Stepwise mutation of a nanobody against a bacterial HNH domain-containing protein

A leucine in a loop near the target's N terminus stands out at this site, because the starting nanobody meets it both by packing and through its backbone. Most of the remaining site is helical, with nonpolar side chains set among charged and polar ones. The target is a bacterial HNH domain-containing protein, possibly shown as a single domain. Every structure here is predicted, and every statement about binding is inferred from those models rather than measured.

Target sequence: MPTTAAQHCMLCQRQVELTFHHLIPRKMHRRAFFKKHYDKAQLQAGIMLCRLCHKTIHRFYDEMTLAKEYNSLALLLTSEKVQQHIEWAKKQR

Starting nanobody: QVQLQESGGGLVQAGGSLRLSCAASGTTISKLNMGWYRQAPGKQREWVAGILSSGIIYYADFVKGRFTISRDNAKNTVFLQMNSLKPEDTAVYYCNRLDSTPRGRDEPWGKGTQVTVSS

Computed backbone of the complex, before any changes:
Amino acid sequence: MPTTAAQHCMLCQRQVELTFHHLIPRKMHRRAFFKKHYDKAQLQAGIMLCRLCHKTIHRFYDEMTLAKEYNSLALLLTSEKVQQHIEWAKKQR
Amino acid sequence: QVQLQESGGGLVQAGGSLRLSCAASGTTISKLNMGWYRQAPGKQREWVAGILSSGIIYYADFVKGRFTISRDNAKNTVFLQMNSLKPEDTAVYYCNRLDSTPRGRDEPWGKGTQVTVSS
């Protein structure tokens, strides 16, 4: 089985260069709400995304919204904007 | 108008298999982004797998190749083939649209189908 270095983008599934996306963006880690409700492992959790997908979700949602409403792969996949983006991105090279 | 009905649950021994069905009416399932979810007693509902209208498939990490989501457009049905079942897979399983809410908790849910895995 391939390692994380050989994996596809966890949103569009293309085999392109990947970056790490903190599901709770790092800027939010120092906020009292996130310190109170999440342990260190949850705050450090992330998924590997290509640059296109990573930039796009930050364009769609500010970091507070990502941290509170879309802080897992499953939650990101519930977003109509993200789903439409995935369909388009899969066709790119 | 859209109605989704889960079926195929049951009692099986660890290591066994079950195939769940999510039959749709009032819509064409191939146009939807669909998912399977599960909820064990005392726990929050958690996402298991998803299939987009385009056919792109996603799984939660705990699945680890044991489950396969699929869709049969002629039958207007989404399936979850569950193999190598473990006692921790015991839960009520639900299907729903992936875009029901960002958290998947506030949309109407069906009755689900009970899966019980004995050791």

Numbering runs sequentially along each chain and follows no antibody scheme. All mutations are in the nanobody, and each variant is compared with the parent, the best design up to that point.

In the starting model, nanobody Tyr58 in CDR2 hydrogen-bonds to the backbone of that leucine, target Leu11, and packs against target Leu11, Gln13 and Leu77. Other CDR2 residues reach target Gln13, Ile86, Glu87 and Lys90. Framework Trp47 rests on target Ala74 and Leu77, CDR1 meets target Gln83, and CDR3 lies near target Tyr70 and Glu80.

1. Leu52His/Pro102Tyr alters a CDR2 leucine that packs on target Ile86 and a CDR3 proline that packs on target Tyr70. The pair is predicted to impair binding severely. The variant has no reliable pose, so its contacts cannot be described. A polar imidazole may suit the isoleucine poorly, and removing proline may loosen CDR3, but the two effects cannot be separated.

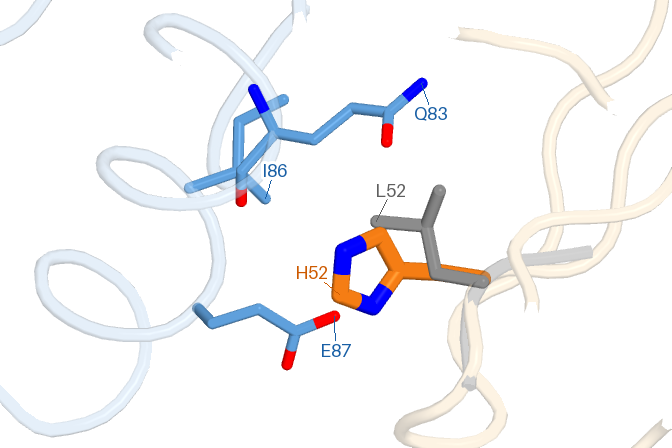
Leu52His, with the variant laid onto the parent's pose near target Gln83, Ile86 and Glu87; in the close-ups the old side chain is gray, the new one orange and target residues blue. Here and below, any dashes link polar atoms that lie close in one sampled model; the discussion ignores those that don't recur across predictions.

2. Asp99Leu/Arg103Gln removes two CDR3 charges: the aspartate lies close to the like-charged target Glu80, and the arginine only grazes target Glu69. The variant is inferior by the score. Leu99 makes marginal contact with target Thr78 and Gln83, and Gln103 stays at the fringe of Glu69. Any relief of repulsion may be outweighed by placing leucine in polar surroundings or by losing a positive charge near an acidic surface.

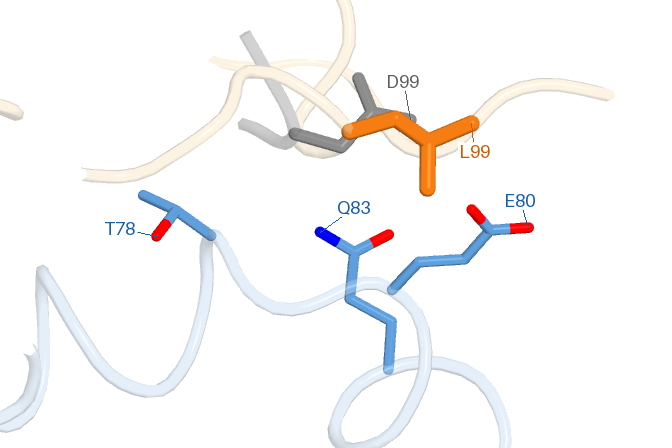
Asp99Leu beside target Thr78, Glu80 and Gln83.

3. Ile57Thr changes a CDR2 residue whose backbone hydrogen-bonds to target Gln13. Predicted binding is essentially unchanged, and the starting design remains the parent. Thr57 makes the same bond, as expected for a contact that does not involve the side chain.

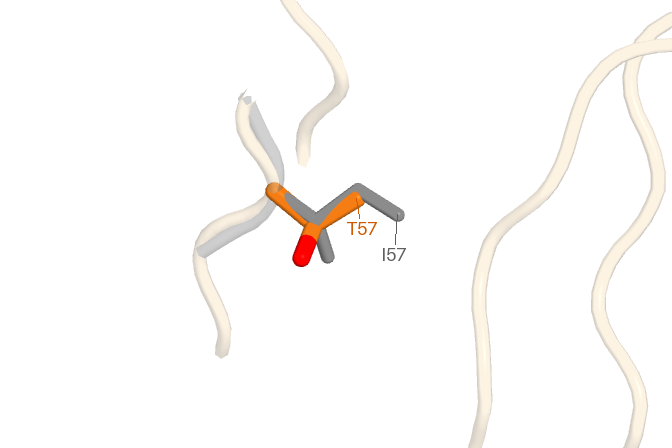
Ile57Thr, with no target residue close enough to be drawn.

4. Ser53Arg/Ile56Leu lies in CDR2, where the serine skims target Glu87 and the isoleucine packs on target Gln13 and Lys90. Together the mutations are predicted to improve binding, and both are carried forward. Arg53 forms a salt bridge with target Glu80, while Leu56 keeps only the Lys90 contact. Nanobody Trp47 trades target Leu77 for Leu73, and nanobody Asn33 no longer packs on target Gln83. A long cationic side chain plausibly suits this acidic stretch, although the gain could equally come from Leu56 or the small rearrangement.

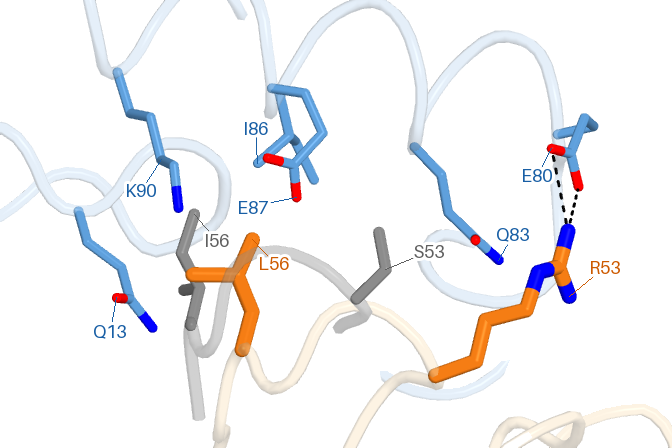
Ser53Arg and Ile56Leu among target Gln13, Glu80, Gln83, Ile86, Glu87 and Lys90.

5. Arg53Lys keeps the positive charge but replaces the guanidinium that pairs with target Glu80. The variant is about level with the parent by the score, and Arg53 stays. Lys53 hardly reaches the glutamate, which suggests that the salt bridge itself is dispensable. A positive charge in the vicinity may suffice, or the preceding gain may owe more to Leu56.

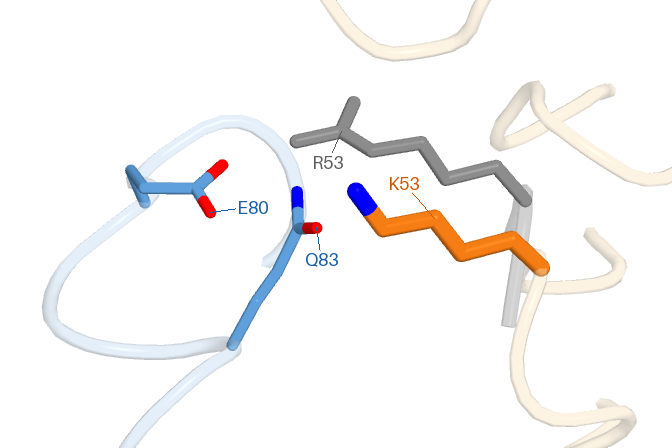
Arg53Lys near target Glu80 and Gln83.

6. Asn33Ala shortens a CDR1 residue that began by hydrogen-bonding to target Gln83 but only brushes it in the current parent. Predicted binding is improved, and Ala33 joins the parent. The alanine touches Gln83 just as lightly, so the contacts do not explain the gain. One possibility is that an amide without a good partner costs more to desolvate than a methyl group.

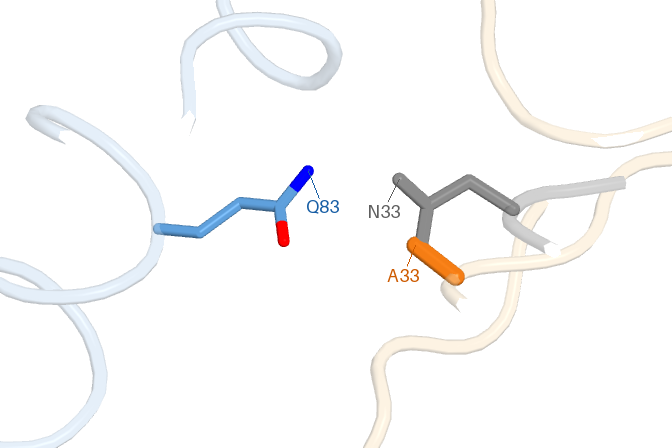
Asn33Ala next to target Gln83.

7. Ser54His/Ser100Tyr puts aromatic rings in place of two serines, one in CDR2 that hydrogen-bonds to target Glu87 and one in CDR3 at the edge of target Thr78. This combination is predicted to impair binding. His54 packs on Glu87 without the hydrogen bond, and Tyr100 gains no substantial contact. The added bulk seems to bring little in return, though neither mutation can be singled out.

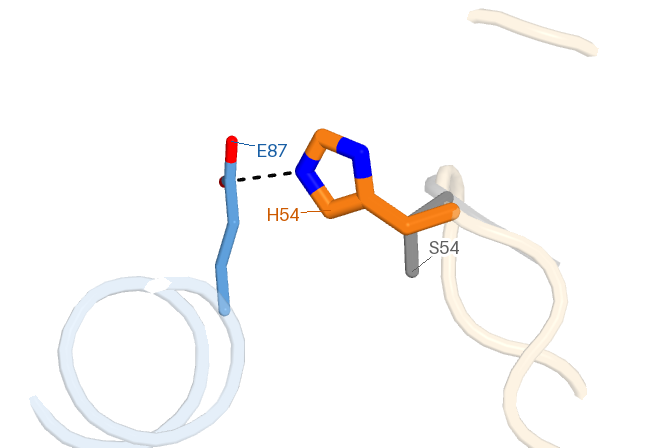
Ser54His beside target Glu87.

8. Ser100Lys places a long, charged side chain at the CDR3 position that lightly touches target Thr78. No clear change in predicted binding follows, and Ser100 is retained. Yet Lys100 forms a salt bridge with target Glu69, packs on target Tyr70 and Thr78, and makes a backbone-to-backbone hydrogen bond with Thr78. The cost of ordering and desolvating a flexible lysine may offset these additions.

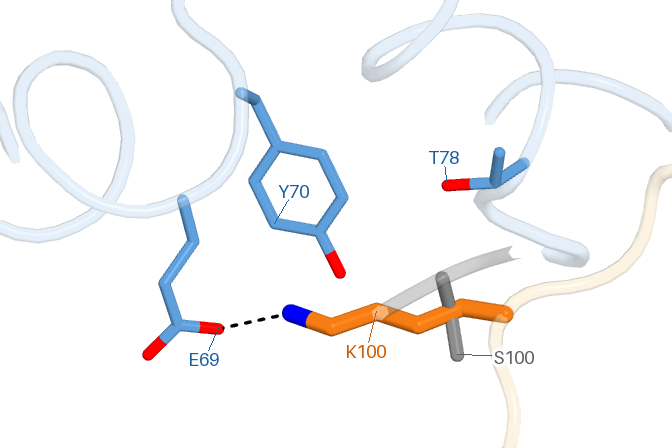
Ser100Lys with target Glu69, Tyr70 and Thr78.

9. Asp99Thr neutralizes the CDR3 aspartate, which in this parent makes only a glancing contact with target Thr78. The variant is superior by the score and becomes the parent. Thr99 packs against target Glu80, the residue whose charge lay near the aspartate in the starting model. A small, neutral, polar side chain can probably approach the glutamate without repulsion. Leucine also removed the charge in variant 2, but it is larger and nonpolar, and it came with a second mutation in a different parent.

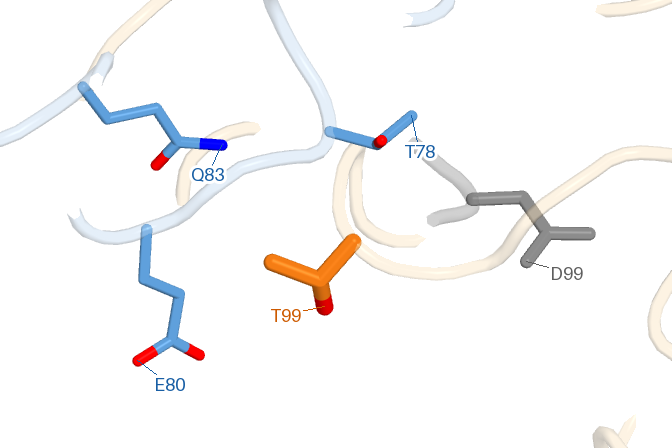
Asp99Thr near target Thr78, Glu80 and Gln83.

10. Ile57Thr/Arg105Asp combines the CDR2 substitution at the backbone bond to target Gln13 with a charge reversal at a CDR3 residue that has no persistent target contact. Predicted binding stays about the same, and neither mutation is kept. Thr57 preserves the bond, and Asp105 also fails to engage the target, which probably explains why its charge matters so little.

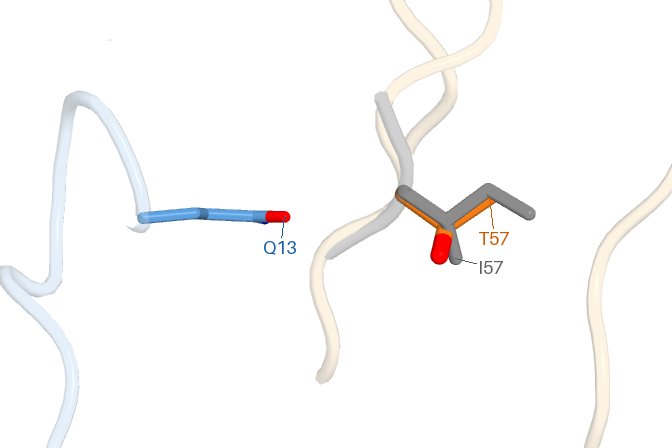
Ile57Thr beside target Gln13.

11. Ile57Thr now appears alone in the current parent, where the isoleucine still bonds to target Gln13 through its main chain. The score does not meaningfully separate the two designs, and Ile57 remains. The hydrogen bond again persists, so either β-branched residue appears to serve. This also argues against opposing effects having cancelled in variant 10.

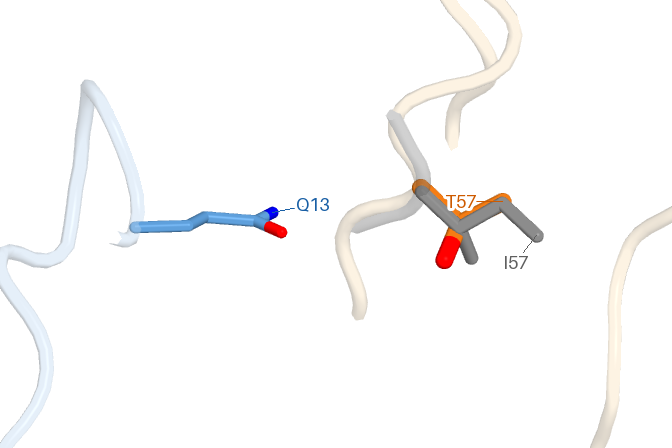
Ile57Thr on its own, with target Gln13.

12. Tyr58Val/Thr99Arg replaces the CDR2 tyrosine that bonds to the backbone of target Leu11 and packs on target Leu11, Gln13 and Leu77, along with the CDR3 threonine lying against target Glu80. Predicted binding is sharply reduced. The variant yields no trustworthy placement on the target. Valine lacks the reach and hydroxyl of tyrosine, while arginine may be too large for position 99 despite its complementary charge, and either could be responsible.

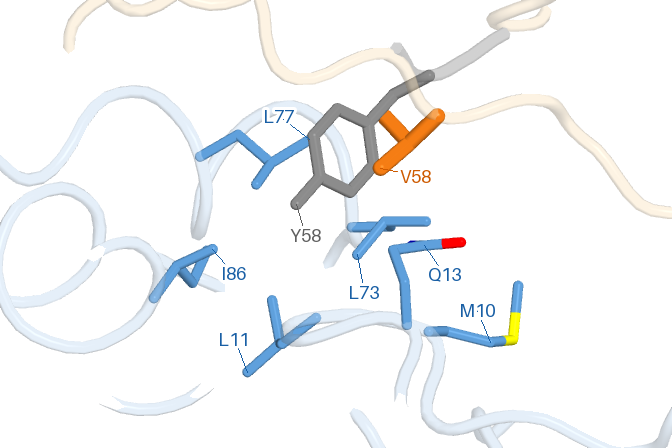
Tyr58Val amid target Met10, Leu11, Gln13, Leu73, Leu77 and Ile86.

13. Leu52Val trims a CDR2 side chain that packs on target Gln83 and Ile86. The mutation is predicted to impair binding. Val52 loses both contacts and merely grazes target Glu87, and new packing of nanobody Leu56 on target Gln13 does not make up the difference. Because valine is also hydrophobic, the likely problem is its shorter reach toward the helix.

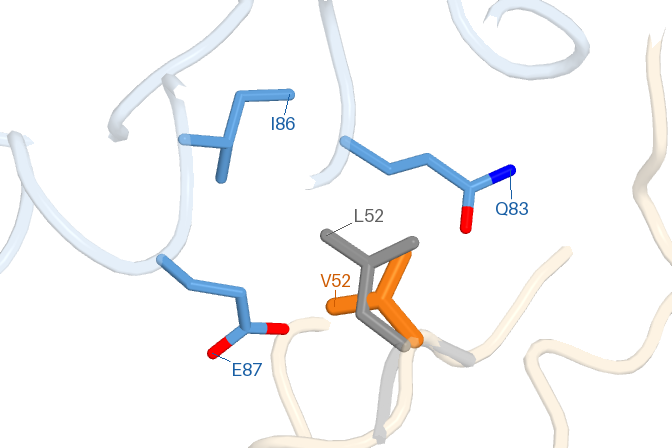
Leu52Val facing target Gln83, Ile86 and Glu87.

14. Ser54Gln lengthens a CDR2 residue that hydrogen-bonds to target Glu87 through both backbone and side chain and packs on target Lys90. Predicted binding is comparable to that of the parent, which keeps its serine. Gln54 packs on Glu87 without the hydrogen bonds or the Lys90 contact. Those bonds may be worth little in competition with water, or the new packing may compensate for them.

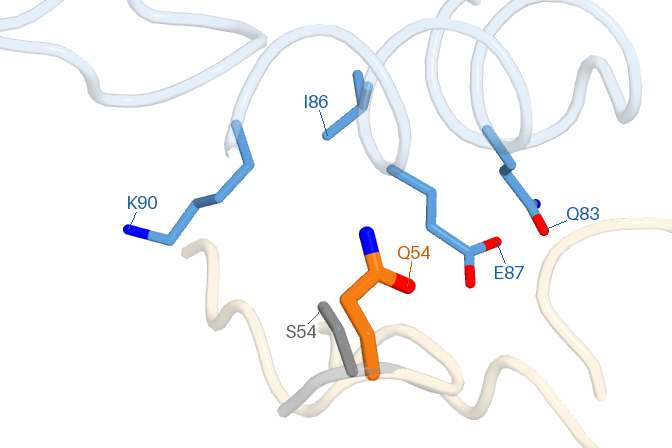
Ser54Gln with target Gln83, Ile86, Glu87 and Lys90.

15. Tyr58Ser retains a hydroxyl but removes the ring that lies against target Leu11, Gln13 and Leu77 and presents its own hydroxyl to the Leu11 backbone. The variant is far inferior by the score. It cannot be docked with confidence. Serine is presumably too short either to make the bond or to cover the leucines, and this single mutation shows that losing Tyr58 is enough to undo the modelled pose.

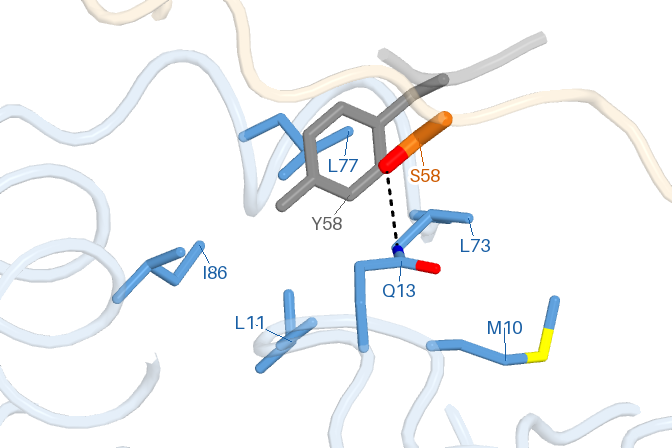
Tyr58Ser amid target Met10, Leu11, Gln13, Leu73, Leu77 and Ile86.

16. Ala33Gly/Leu98Arg changes two lightly engaged residues: the CDR1 alanine skims target Gln83, and the CDR3 leucine borders target Leu77, Thr78 and Gln83. A large reduction in binding is predicted. Gly33 has no lasting target contact, and Arg98 only brushes Thr78. Nanobody Leu52 loses its packing on target Ile86, while nanobody Trp47 gains target Leu73. Glycine's flexibility or a charge beside nonpolar Leu77 could disturb the neighboring contacts, but the pair does not reveal which.

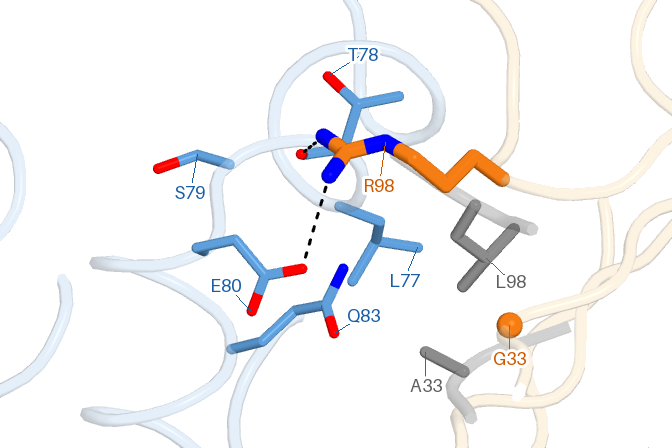
Ala33Gly and Leu98Arg near target Leu77, Thr78, Ser79, Glu80 and Gln83.

17. Ser54Arg introduces a positive charge where the serine hydrogen-bonds to target Glu87 and packs on target Lys90. Predicted binding is little changed, and the mutation is not adopted. Arg54 keeps the backbone bond and packs on Glu87, but it also comes near the like-charged target Lys91. Attraction and repulsion may roughly balance on this mixed-charge surface.

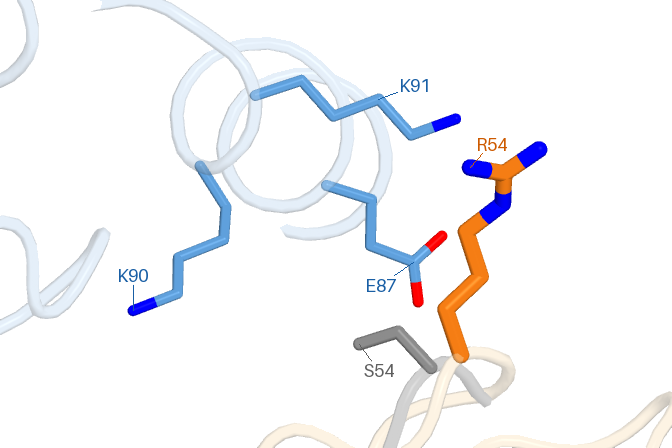
Ser54Arg beside target Glu87, Lys90 and Lys91.

18. Tyr58Leu offers an aliphatic side chain in place of the tyrosine that bonds to the target Leu11 backbone and packs on target Leu11, Gln13 and Leu77. It is predicted to impair binding strongly. Leu58 still packs on both leucines, and nanobody Trp47 gains target Leu73. However, the bond to Leu11 and the packing on Gln13 disappear, as does the backbone bond from nanobody Ile57 to Gln13. Taken with the serine result, this suggests that the position needs ring and hydroxyl together to hold CDR2 against the target loop.

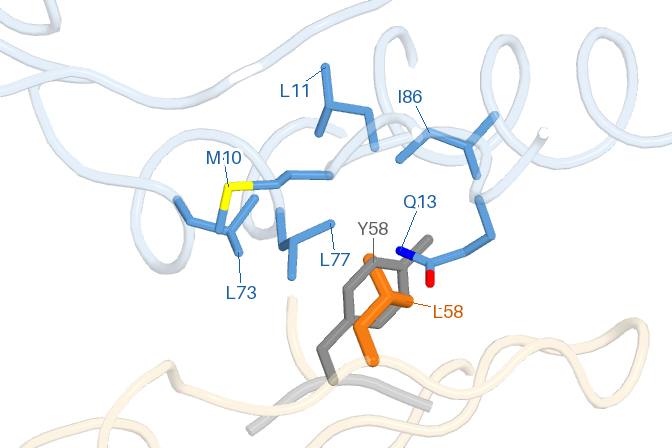
Tyr58Leu amid target Met10, Leu11, Gln13, Leu73, Leu77 and Ile86.

The best design overall is variant 9, which carries Asn33Ala/Ser53Arg/Ile56Leu/Asp99Thr. It is far superior to the starting nanobody by the score, and its interface is predicted with confidence.

Final nanobody: QVQLQESGGGLVQAGGSLRLSCAASGTTISKLAMGWYRQAPGKQREWVAGILRSGLIYYADFVKGRFTISRDNAKNTVFLQMNSLKPEDTAVYYCNRLTSTPRGRDEPWGKGTQVTVSS

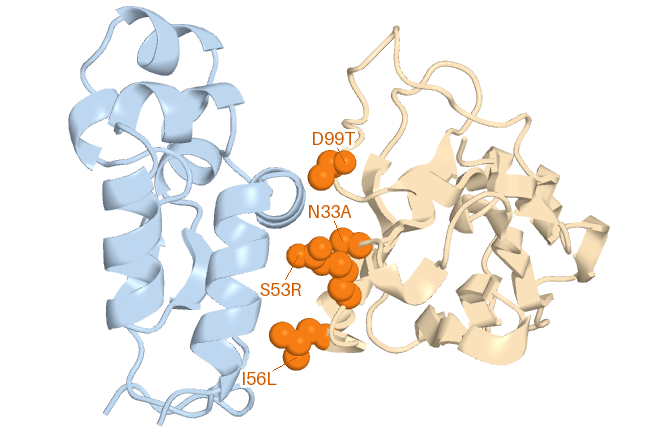
The whole final complex, with the target in pale blue, the nanobody in pale orange and the side chains that differ from the start as orange spheres.

The predictions favor an interface carried mainly by CDR2. Nanobody position 58 calls for tyrosine, which covers target Leu11, Gln13 and Leu77 while bonding to the Leu11 backbone, and position 52 calls for a hydrophobic side chain with leucine's reach to target Gln83 and Ile86. Nanobody Leu56 on target Lys90 and framework Trp47 on target Ala74 and Leu77 complete the packing, although Trp47 is never varied. Near target Glu80, the models prefer a small neutral threonine to aspartate at position 99, and beside target Gln83 they prefer alanine to asparagine at position 33.

Other nanobody positions are more permissive. Position 53 accepts arginine or lysine, and its salt bridge is not among the final model's main contacts. Position 54 tolerates serine, glutamine or arginine, and position 57, which acts through its backbone, takes isoleucine or threonine. The predictions argue against replacing Tyr58 with smaller residues, shortening Leu52 or leaving an acidic residue near target Glu80, and they caution against combining glycine at 33 with arginine at 98. Extra contacts alone, such as those of Lys100, do not ensure better predicted binding.